# Edits to a minibinder against an IS110 family transposase

The target is a bacterial IS110 family transposase.

Target sequence: MGPVAKSRYDERVRELAAGNKMLIATAEPILRALEALRKELEVMEKQVRSMARNNSVCRLLMTMPGVGPIVALTFAAAIDDPTRFRKSKDIGPWAGLIPSRDESGERKVVGSITKAGDTGLRAALYQAATVMLNHGGNNWLKAWALRTAERRGKKRATVALARRIGVVLHRMWVDGTEFRFTREEAIGLREAV

Starting binder: MKIKKKYSSGDLSKFAEDLQKILPEVKKIVKKAKGNPKAILKGYFELRKAKKAAIDILDELDS

Here is the predicted structure of the unmutated complex.
Amino acid sequence: MGPVAKSRYDERVRELAAGNKMLIATAEPILRALEALRKELEVMEKQVRSMARNNSVCRLLMTMPGVGPIVALTFAAAIDDPTRFRKSKDIGPWAGLIPSRDESGERKVVGSITKAGDTGLRAALYQAATVMLNHGGNNWLKAWALRTAERRGKKRATVALARRIGVVLHRMWVDGTEFRFTREEAIGLREAV
Amino acid sequence: MKIKKKYSSGDLSKFAEDLQKILPEVKKIVKKAKGNPKAILKGYFELRKAKKAAIDILDELDS
């Protein structure tokens, strides 16, 4: 580099470094917190996985695609006693999986559940729906949700699927039955019908 | 945790302080719970919310 080019180059390097340092200084505390959060979440996931593997209800629930240790343990812990719900369809509204309100109106507080525990169940069911739609093989729940997405869009279909997953998980728990991909799944053939 | 759509310099400093407080509080609650699933899951979802909020803010700064 010539003397003139070096002088201008050094000036531009200082400008970029100053800008980069200001940008880094603004974001740095958040980036450090984010890294610490990721590490602790991994630790907690290992703990939840161990708990779910040692719980017969969780093992049963995890037979459904999209339902892993976090979802299963969250569902089991939140419901506690599945007989407290007369109808499985009551799970979705109780978890706050309704599209209408995001406000904390006092009348809707019971259904929307502004409490942290019920918020966890809503997130878990939504995560299960997202995973089922985006990954894995086919099943009757996924097929239904995909048809719904064609008409109403993926976001609405995912919420609807999350509600239905809650219903099916509750039935599986009460009946003590594993998830069935079709009525013919145990027989293994669509042709048998 | 409440997330604003636009952030001032003071807002970012406050947010970073709040994030730094969340992790030790959650760790304390989980340790006292001695393996209680509800406490562990509550802490897990609190940290998940904090992580999302941090990512959302970083995405705003990067855009």
């Amino acid at each position: 580099m010539g003397p003139v080019a070096k002088s201008r180059y050094d000036e531009r390097v200082r400008e970029l470094a100053a800008g980069n340092k200001m940008l880094i200084a603004t974001a740095e505390p958040i980036l450090r917190a984010l890294e610490a959060l990721r590490k602790e979440l991994e630790v907690m996931e290992k703990q939840v996985r161990s708990m779910a593997r040692n719980n017969s209800v969780c093992r049963l629930l995890m037979t459904m695609p999209g339902v892993g240790p976090i979802v299963a343990l969250t569902f089991a812990a939140a419901i506690d006693d599945p007989t407290r719900f007369r109808k499985s369809k009551d799970i979705g509204p109780w978890a706050g999986l309704i599209p209408s309100r995001d406000e904390s109106g006092e009348r809707k507080v019971v259904g929307s559940i502004t409490k942290a525990g019920d918020t966890g169940l809503r997130a878990a069911l939504y995560q299960a729906a997202t995973v089922m739609l985006n990954h894995g093989g086919n099943n009757w729940l996924k097929a239904w949700a995909l048809r719904t997405a064609e008409r109403r869009g993926k976001k609405r279909a995912t919420v609807a699927l999350a509600r239905r997953i809650g219903v099916v998980l509750h039935r599986m728990w009460v009946d003590g039955t594993e998830f069935r991909f079709t009525r013919e799944e145990a027989i293994g053939l669509r042709e048998a019908v | 945790m409440k997330i604003k759509k636009k952030y001032s310099s003071g807002d970012l400093s406050k947010f970073a302080e709040d994030l730094q407080k969340i992790l030790p509080e959650v760790k304390k609650i989980v340790k006292k719970a001695k393996g209680n699933p509800k406490a562990i899951l509550k802490g897990y979802f609190e940290l998940r919310k904090a992580k999302k909020a941090a990512i959302d803010i970083l995405d705003e700064l990067d855009s």

Every structure and every change in binding described here is predicted, and none is measured.

1. The first mutant changes the binder's Leu23 to Val and Phe45 to Tyr. Leu23, in helix 1, lies against the target's Ala36 and Glu40; Phe45, in helix 2, against its Ile70, Thr74 and Gly120. Given these edits, predicted binding rises. Val23 also reaches the target's Leu37, and Tyr45 trades its packing for a hydrogen bond to Thr74. Either could help, and both are carried forward.

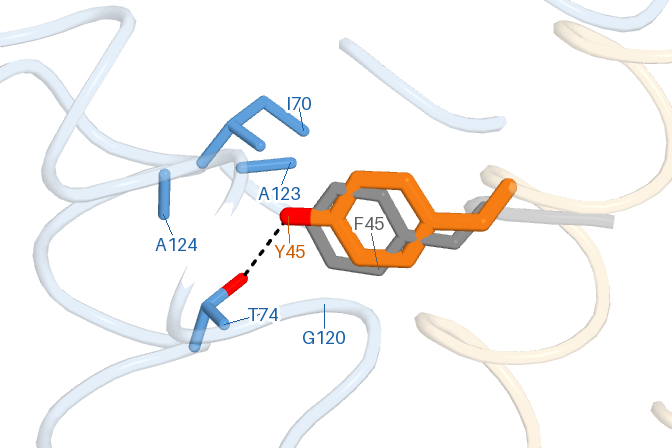
Phe45 to Tyr, with the old side chain gray, the new one orange, and target residues, including Ile70, Thr74 and Gly120, blue. The close-ups each come from a single predicted structure, whose polar contacts are dashed; the text goes by what most predictions agree on, which may be fewer bonds.

2. This mutant combines Leu12 to Phe, Leu19 to Ala and Ala50 to Glu. The old residues touch, respectively, the target's Thr26; Ile30, Ala33 and Leu37; and Leu37. Predicted binding is diminished. Ala19 meets only Pro29 and Ile30 of the target, while Glu50 sets a charge against Leu37. Both plausibly weaken a hydrophobic contact.

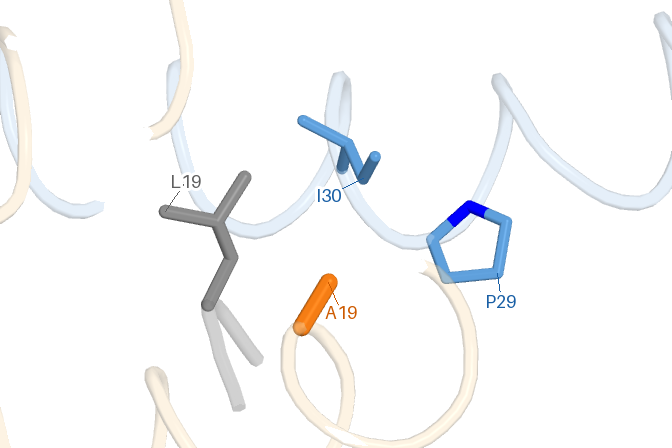
Leu19 to Ala near the target's Pro29 and Ile30, with the old binder overlaid on the new pose.

3. The binder is changed by Gln20 to Ser, Val23 to Lys and Arg48 to Trp. Gln20 grazes the target's Pro29 and Ala33, Val23 covers its Ala36, Leu37 and Glu40, and Arg48 meets its Leu41. A large impairment is predicted. Ser20 and Trp48 make little contact, and Lys23 keeps only Glu40, suggesting that a nearby opposite charge cannot replace nonpolar packing.

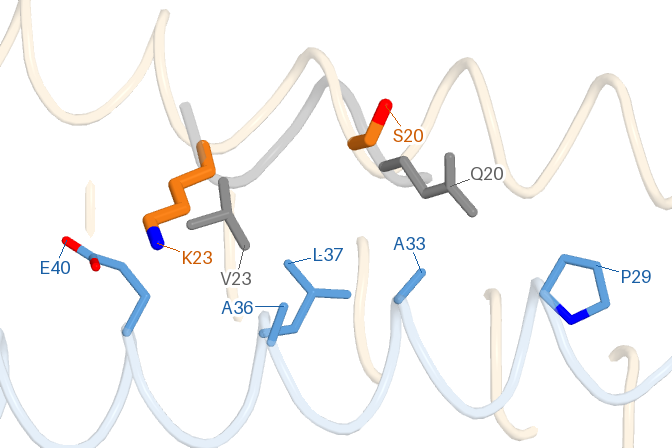
Val23 to Lys and Gln20 to Ser beside the target's Pro29, Ala33, Ala36, Leu37 and Glu40.

4. Helix 2 receives Leu41 to Thr and Lys52 to Gln. The binder's Leu41 rests on the target's Leu73 and Thr74, while Lys52 has no lasting contact. Predicted binding stays about level, and neither edit is kept. Thr41 holds the same partners, so a smaller, more polar residue appears sufficient.

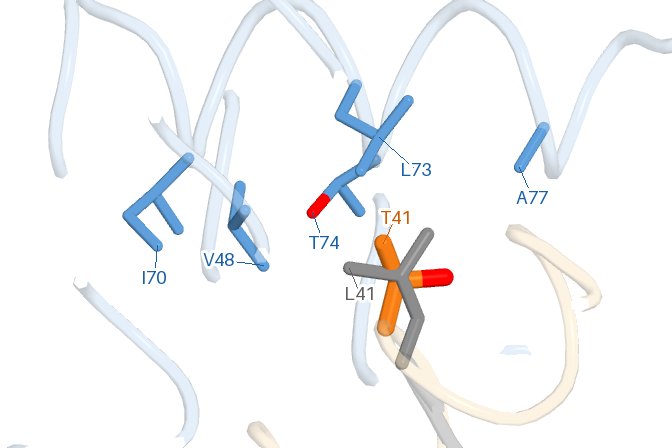
Leu41 to Thr among the target's Ile70, Leu73, Thr74 and Ala77.

5. The edits are Pro37 to Glu, Tyr44 to Asn and Leu61 to Tyr. Pro37 touches the target's Met51 and Leu73, and Leu61 its Leu23. Tyr44 lies among the target's Leu41, Met44, Glu45 and Ile70, hydrogen-bonding to Glu45. Modelled binding is diminished. Glu37 loses Leu73, and Asn44 hardly reaches the ring's former partners, probably leaving that site underfilled.

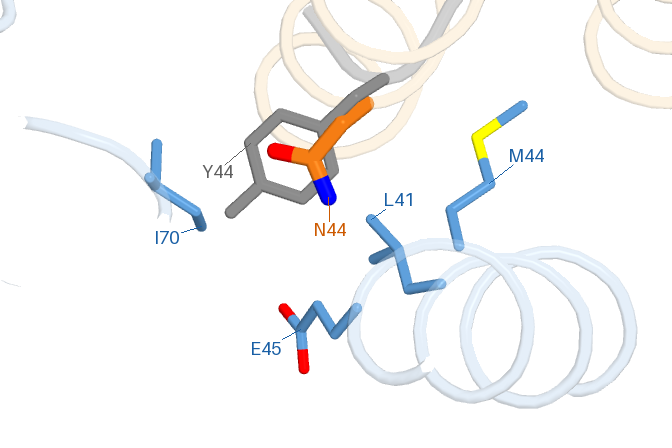
Tyr44 to Asn among the target's Leu41, Met44, Glu45 and Ile70.

6. Helix 2 is changed by Ala50 to Val and Leu58 to Val. Ala50 touches the target's Leu37, and Leu58 sits among its Tyr9, Val13, Ala27, Ile30 and Leu31. The prediction is impairment. Val50 keeps its partner, but Val58 retains only Leu31 and seems too short for this pocket.

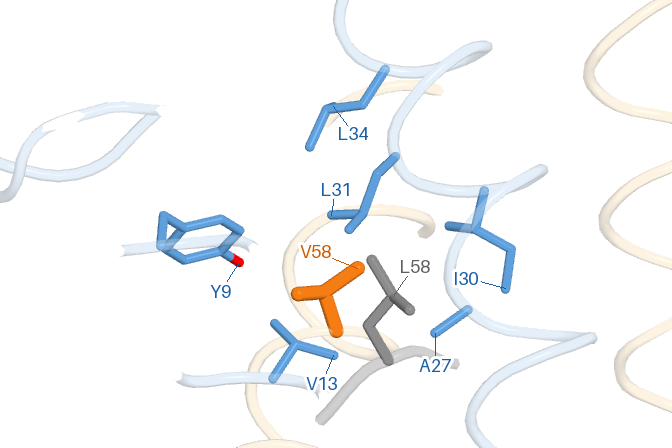
Leu58 to Val near the target's Tyr9, Val13, Ala27, Ile30 and Leu31.

7. This mutant carries Phe15 to Leu, Gly35 to Asn and Pro37 to Ile. Phe15 contacts the target's Ile30, Gly35 in the loop skims its Met51, and Pro37 meets Met51 and Leu73. Predicted binding drops sharply. The binder cannot be placed reliably on the target, so contacts offer no explanation.

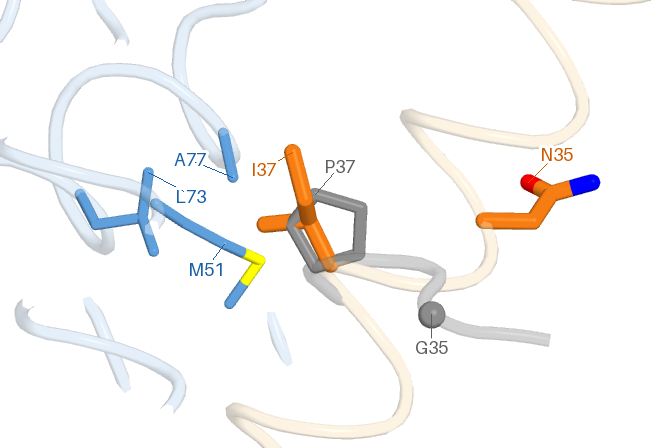
Pro37 to Ile and Gly35 to Asn, with the target's Met51, Leu73 and Ala77.

8. The edits are Leu41 to Thr, Tyr45 to Trp and Asp62 to Val. The binder's Leu41 touches the target's Leu73 and Thr74, Tyr45 hydrogen-bonds to Thr74, and Asp62 meets the target's Leu16 and forms a salt bridge with its Arg12. Predicted binding is enhanced, and all three edits are carried forward. Trp45 keeps the hydrogen bond and spreads over the target's Ile70, Gly120, Ala123, Ala124 and Gln127, while the binder's Arg48 gains a hydrogen bond to Gln127. Val62 gives up the salt bridge but keeps Leu16. The larger ring is a likely contributor, though it is not tested alone.

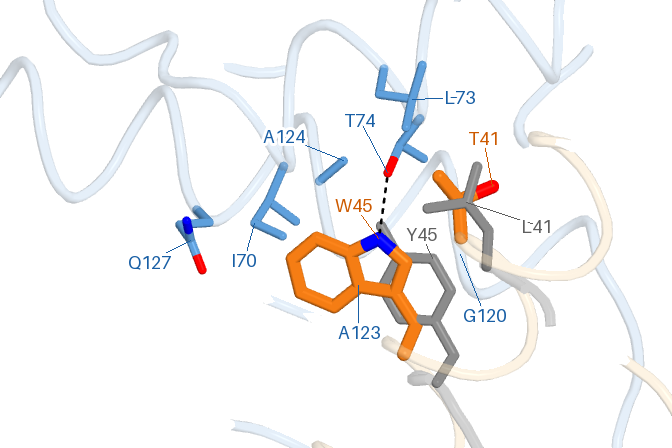
Tyr45 to Trp and Leu41 to Thr beside the target's Ile70, Leu73, Thr74, Gly120, Ala123, Ala124 and Gln127.

9. The binder is changed by Lys27 to Met, Tyr44 to Phe and Leu58 to Phe. Lys27 touches the target's Glu40, Tyr44 hydrogen-bonds to its Glu45, and Leu58 fills the pocket by its Tyr9. Impairment is expected relative to the best design so far. Phe44 keeps its packing but lacks the hydroxyl for that bond, and Phe58 exchanges Tyr9 for the target's Leu34. Either may be costly.

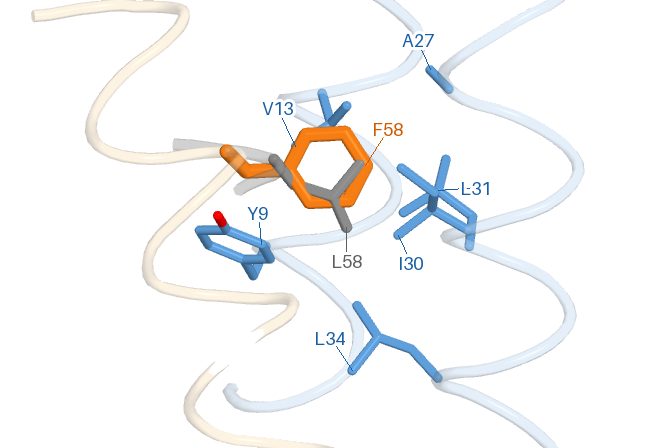
Leu58 to Phe among the target's Tyr9, Val13, Ala27, Ile30, Leu31 and Leu34.

10. This mutant combines Gln20 to Leu, Pro37 to Ala and Glu46 to Lys. Gln20 brushes the target's Pro29 and Ala33, Pro37 touches its Met51 and Leu73, and Glu46 grazes its Ala116. Computed binding stays about level, and the edits are not kept. Leu20 settles on Ala33, Ala37 keeps only Leu73, and Lys46 has no stable partner. These may be minor or offsetting changes.

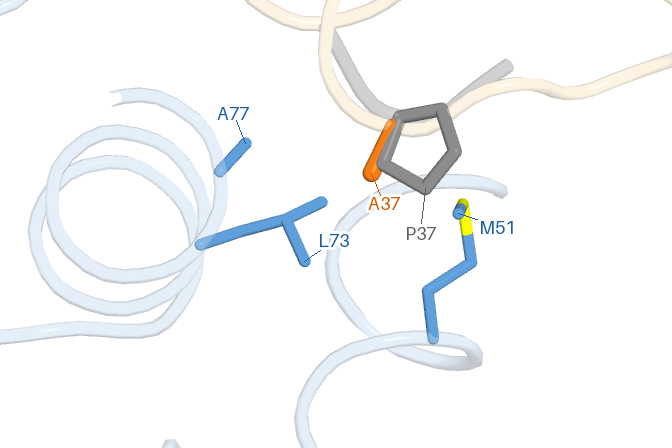
Pro37 to Ala near the target's Met51, Leu73 and Ala77.

11. The edits are Ala16 to Trp, Lys27 to Tyr and Gly35 to Ser. The old residues meet the target's Pro29, Glu40 and, faintly, Met51, respectively. Predicted binding is diminished. Trp16 adds the target's Ile30 and Ala33, but the binder's Leu12, Phe15 and Leu19 lose contacts, and Tyr27 scarcely meets Glu40. The bulky tryptophan may displace helix 1.

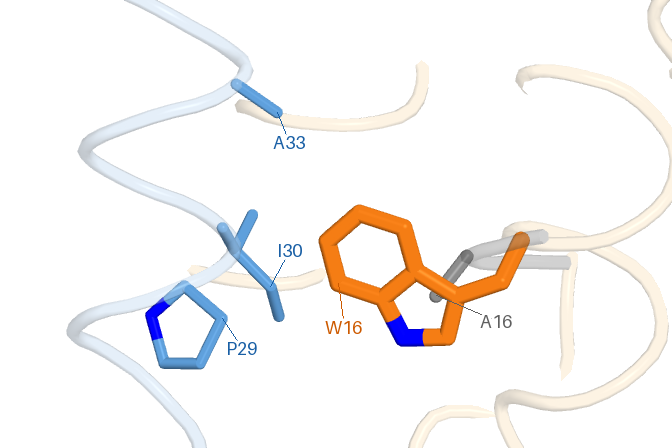
Ala16 to Trp by the target's Pro29, Ile30 and Ala33, with the old binder overlaid on the new pose.

12. Helix 2 is changed by Glu46 to Lys and Ala54 to Leu. Glu46 lightly touches the target's Ala116, and Ala54 its Ile30 and Leu34. A large impairment is predicted. Leu54 presses on the target's Ile30, Ala33, Leu34 and Leu37. Since Lys46 is tolerated in mutant 10, crowding at position 54 is the likelier cause.

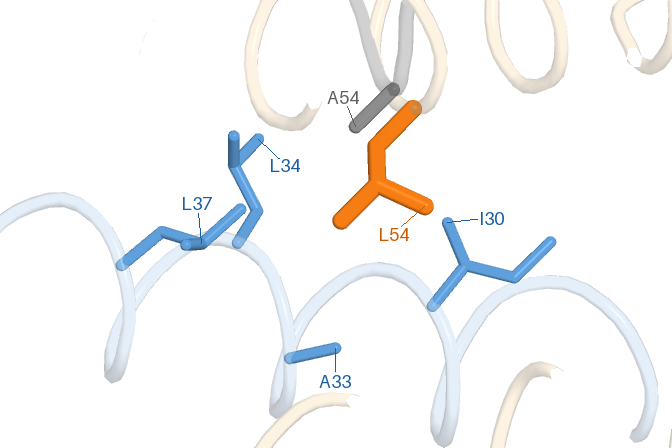
Ala54 to Leu against the target's Ile30, Ala33, Leu34 and Leu37.

13. This mutant carries Met1 to Leu, Leu12 to Tyr and Pro37 to Ala. Met1 has no steady partner, Leu12 touches the target's Thr26, and Pro37 its Met51 and Leu73. Predicted binding stays about level, leaving the best design so far in place. Tyr12 keeps Thr26, and Ala37 again loses Met51, so proline appears dispensable here.

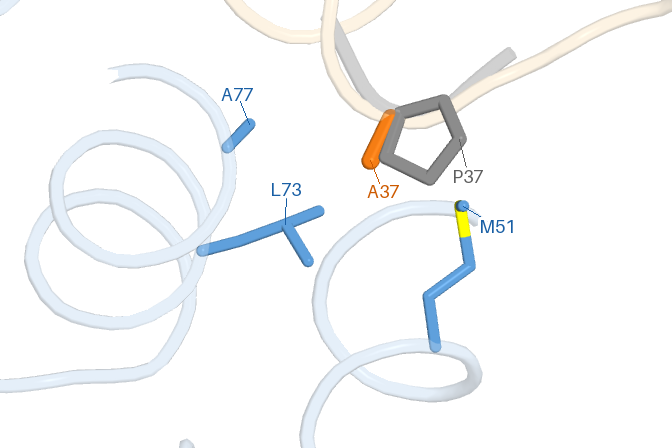
Pro37 to Ala beside the target's Met51, Leu73 and Ala77.

14. The edits are Tyr7 to Ala, Val23 to Leu and Ile40 to Val. Tyr7, in a loop, makes no lasting contact; Val23 covers the target's Ala36, Leu37 and Glu40, and Ile40 its Gln47 and Met51. Modelled binding is diminished. The restored leucine misses Leu37 and Val40 loses Gln47, suggesting a looser fit along that target helix.

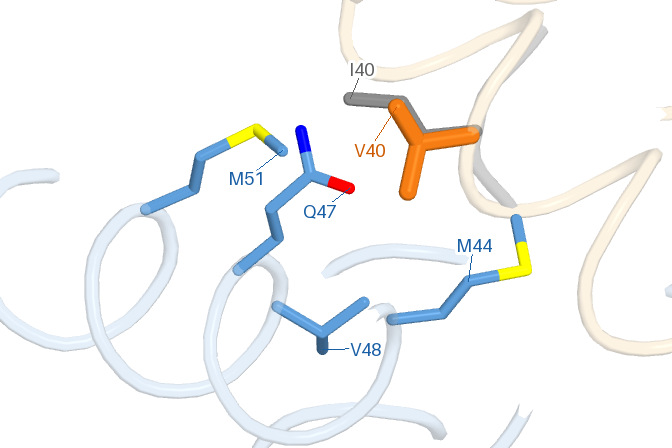
Ile40 to Val near the target's Met44, Gln47, Val48 and Met51.

15. The binder is changed by Ala50 to Leu and Ile55 to Pro. Ala50 touches the target's Leu37; Ile55 rests on its Tyr9 and Leu34, with a backbone hydrogen bond to Tyr9. The prediction is severe impairment. Pro55 keeps Tyr9 but loses Leu34. Proline may strain helix 2, and Leu50, still against Leu37, may crowd the interface.

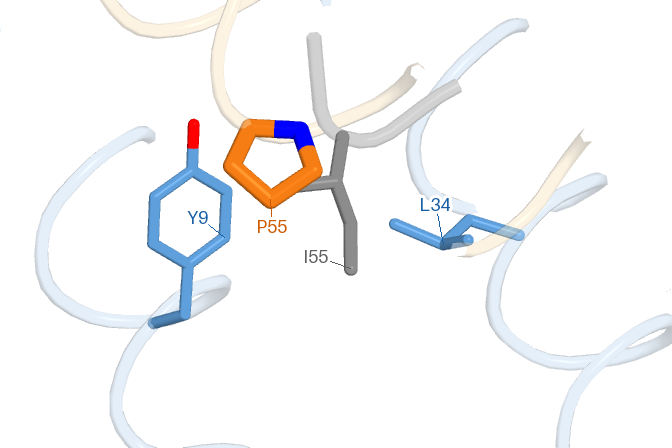
Ile55 to Pro beside the target's Tyr9 and Leu34.

16. Helix 2 receives Ile40 to Val, Leu47 to Ile and Leu58 to Pro. Ile40 meets the target's Gln47 and Met51, Leu47 spans its Leu37, Glu40, Leu41 and Met44, and Leu58 occupies the pocket by its Tyr9. Predicted binding drops. The binder shifts, with Ile47 keeping only Leu41 and Pro58 only Tyr9. Val40 gains the target's Met44, which apparently cannot offset the lost packing.

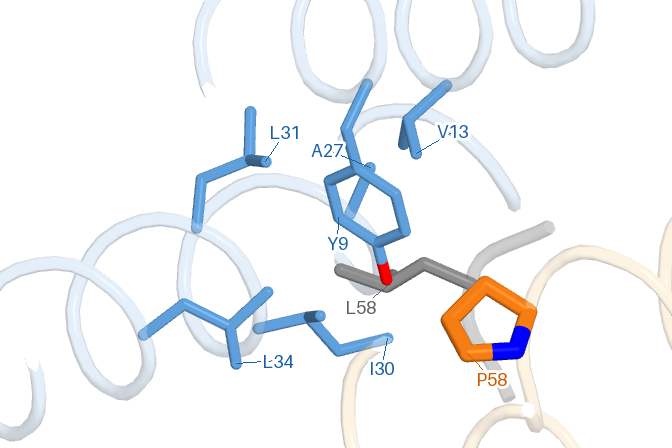
Leu58 to Pro near the target's Tyr9, Val13, Ala27, Ile30 and Leu31.

17. The edits are Ile22 to Lys and Ala54 to Met. Ile22 touches the target's Ile113, and Ala54 grazes its Ile30 and Leu34. Predicted binding is greatly diminished. Lys22 loses Ile113, while Met54 reaches the same partners as Leu54 and the binder's Phe15, Leu19 and Val23 lose contacts. This again suggests crowding, although the lysine may share the cost.

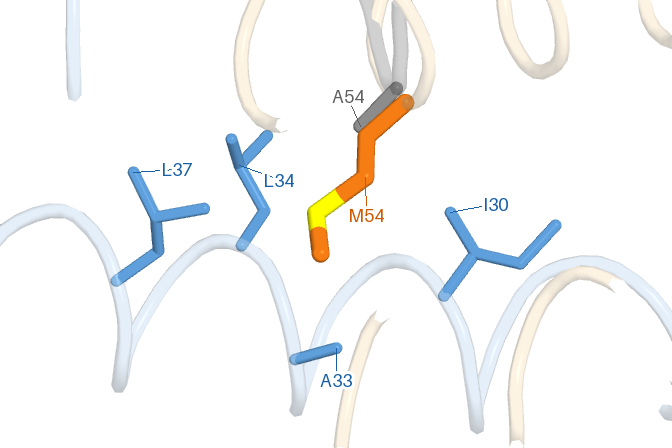
Ala54 to Met against the target's Ile30, Ala33, Leu34 and Leu37.

The best design overall is mutant 8, which differs from the start by Leu23 to Val, Leu41 to Thr, Phe45 to Trp and Asp62 to Val. It is predicted to bind far better than the starting design, and its interface is modelled with confidence.

Final binder: MKIKKKYSSGDLSKFAEDLQKIVPEVKKIVKKAKGNPKAITKGYWELRKAKKAAIDILDELVS

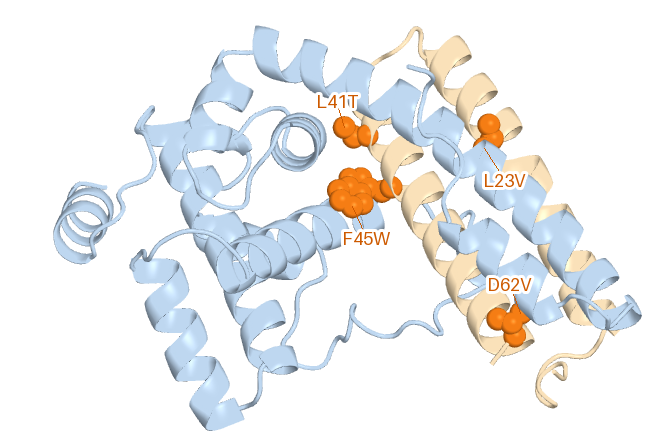
The final complex, with the target pale blue, the binder pale orange and side chains that differ from the start as orange spheres.

Although the edits come in groups, the predictions favor a consistent pattern: closely fitted hydrophobic side chains, supported by hydrogen bonds. On helix 2, they favor tryptophan at 45 against the target's Gly120, Ala123 and Ala124, bonded to Thr74, and tyrosine at 44, bonded to the target's Glu45. They also favor isoleucine at 40 and 55, and leucine at 47 and 58, the latter filling the pocket by the target's Tyr9. On helix 1, they favor nonpolar residues at 15, 19 and 22, and valine at 23 by the target's Leu37. Binder positions 12, 41 and 46 tolerate some variation, and 37 accepts alanine. The predictions argue against enlarging the alanines at 16, 50 and 54, placing charges on hydrophobic contacts, or putting proline within helix 2.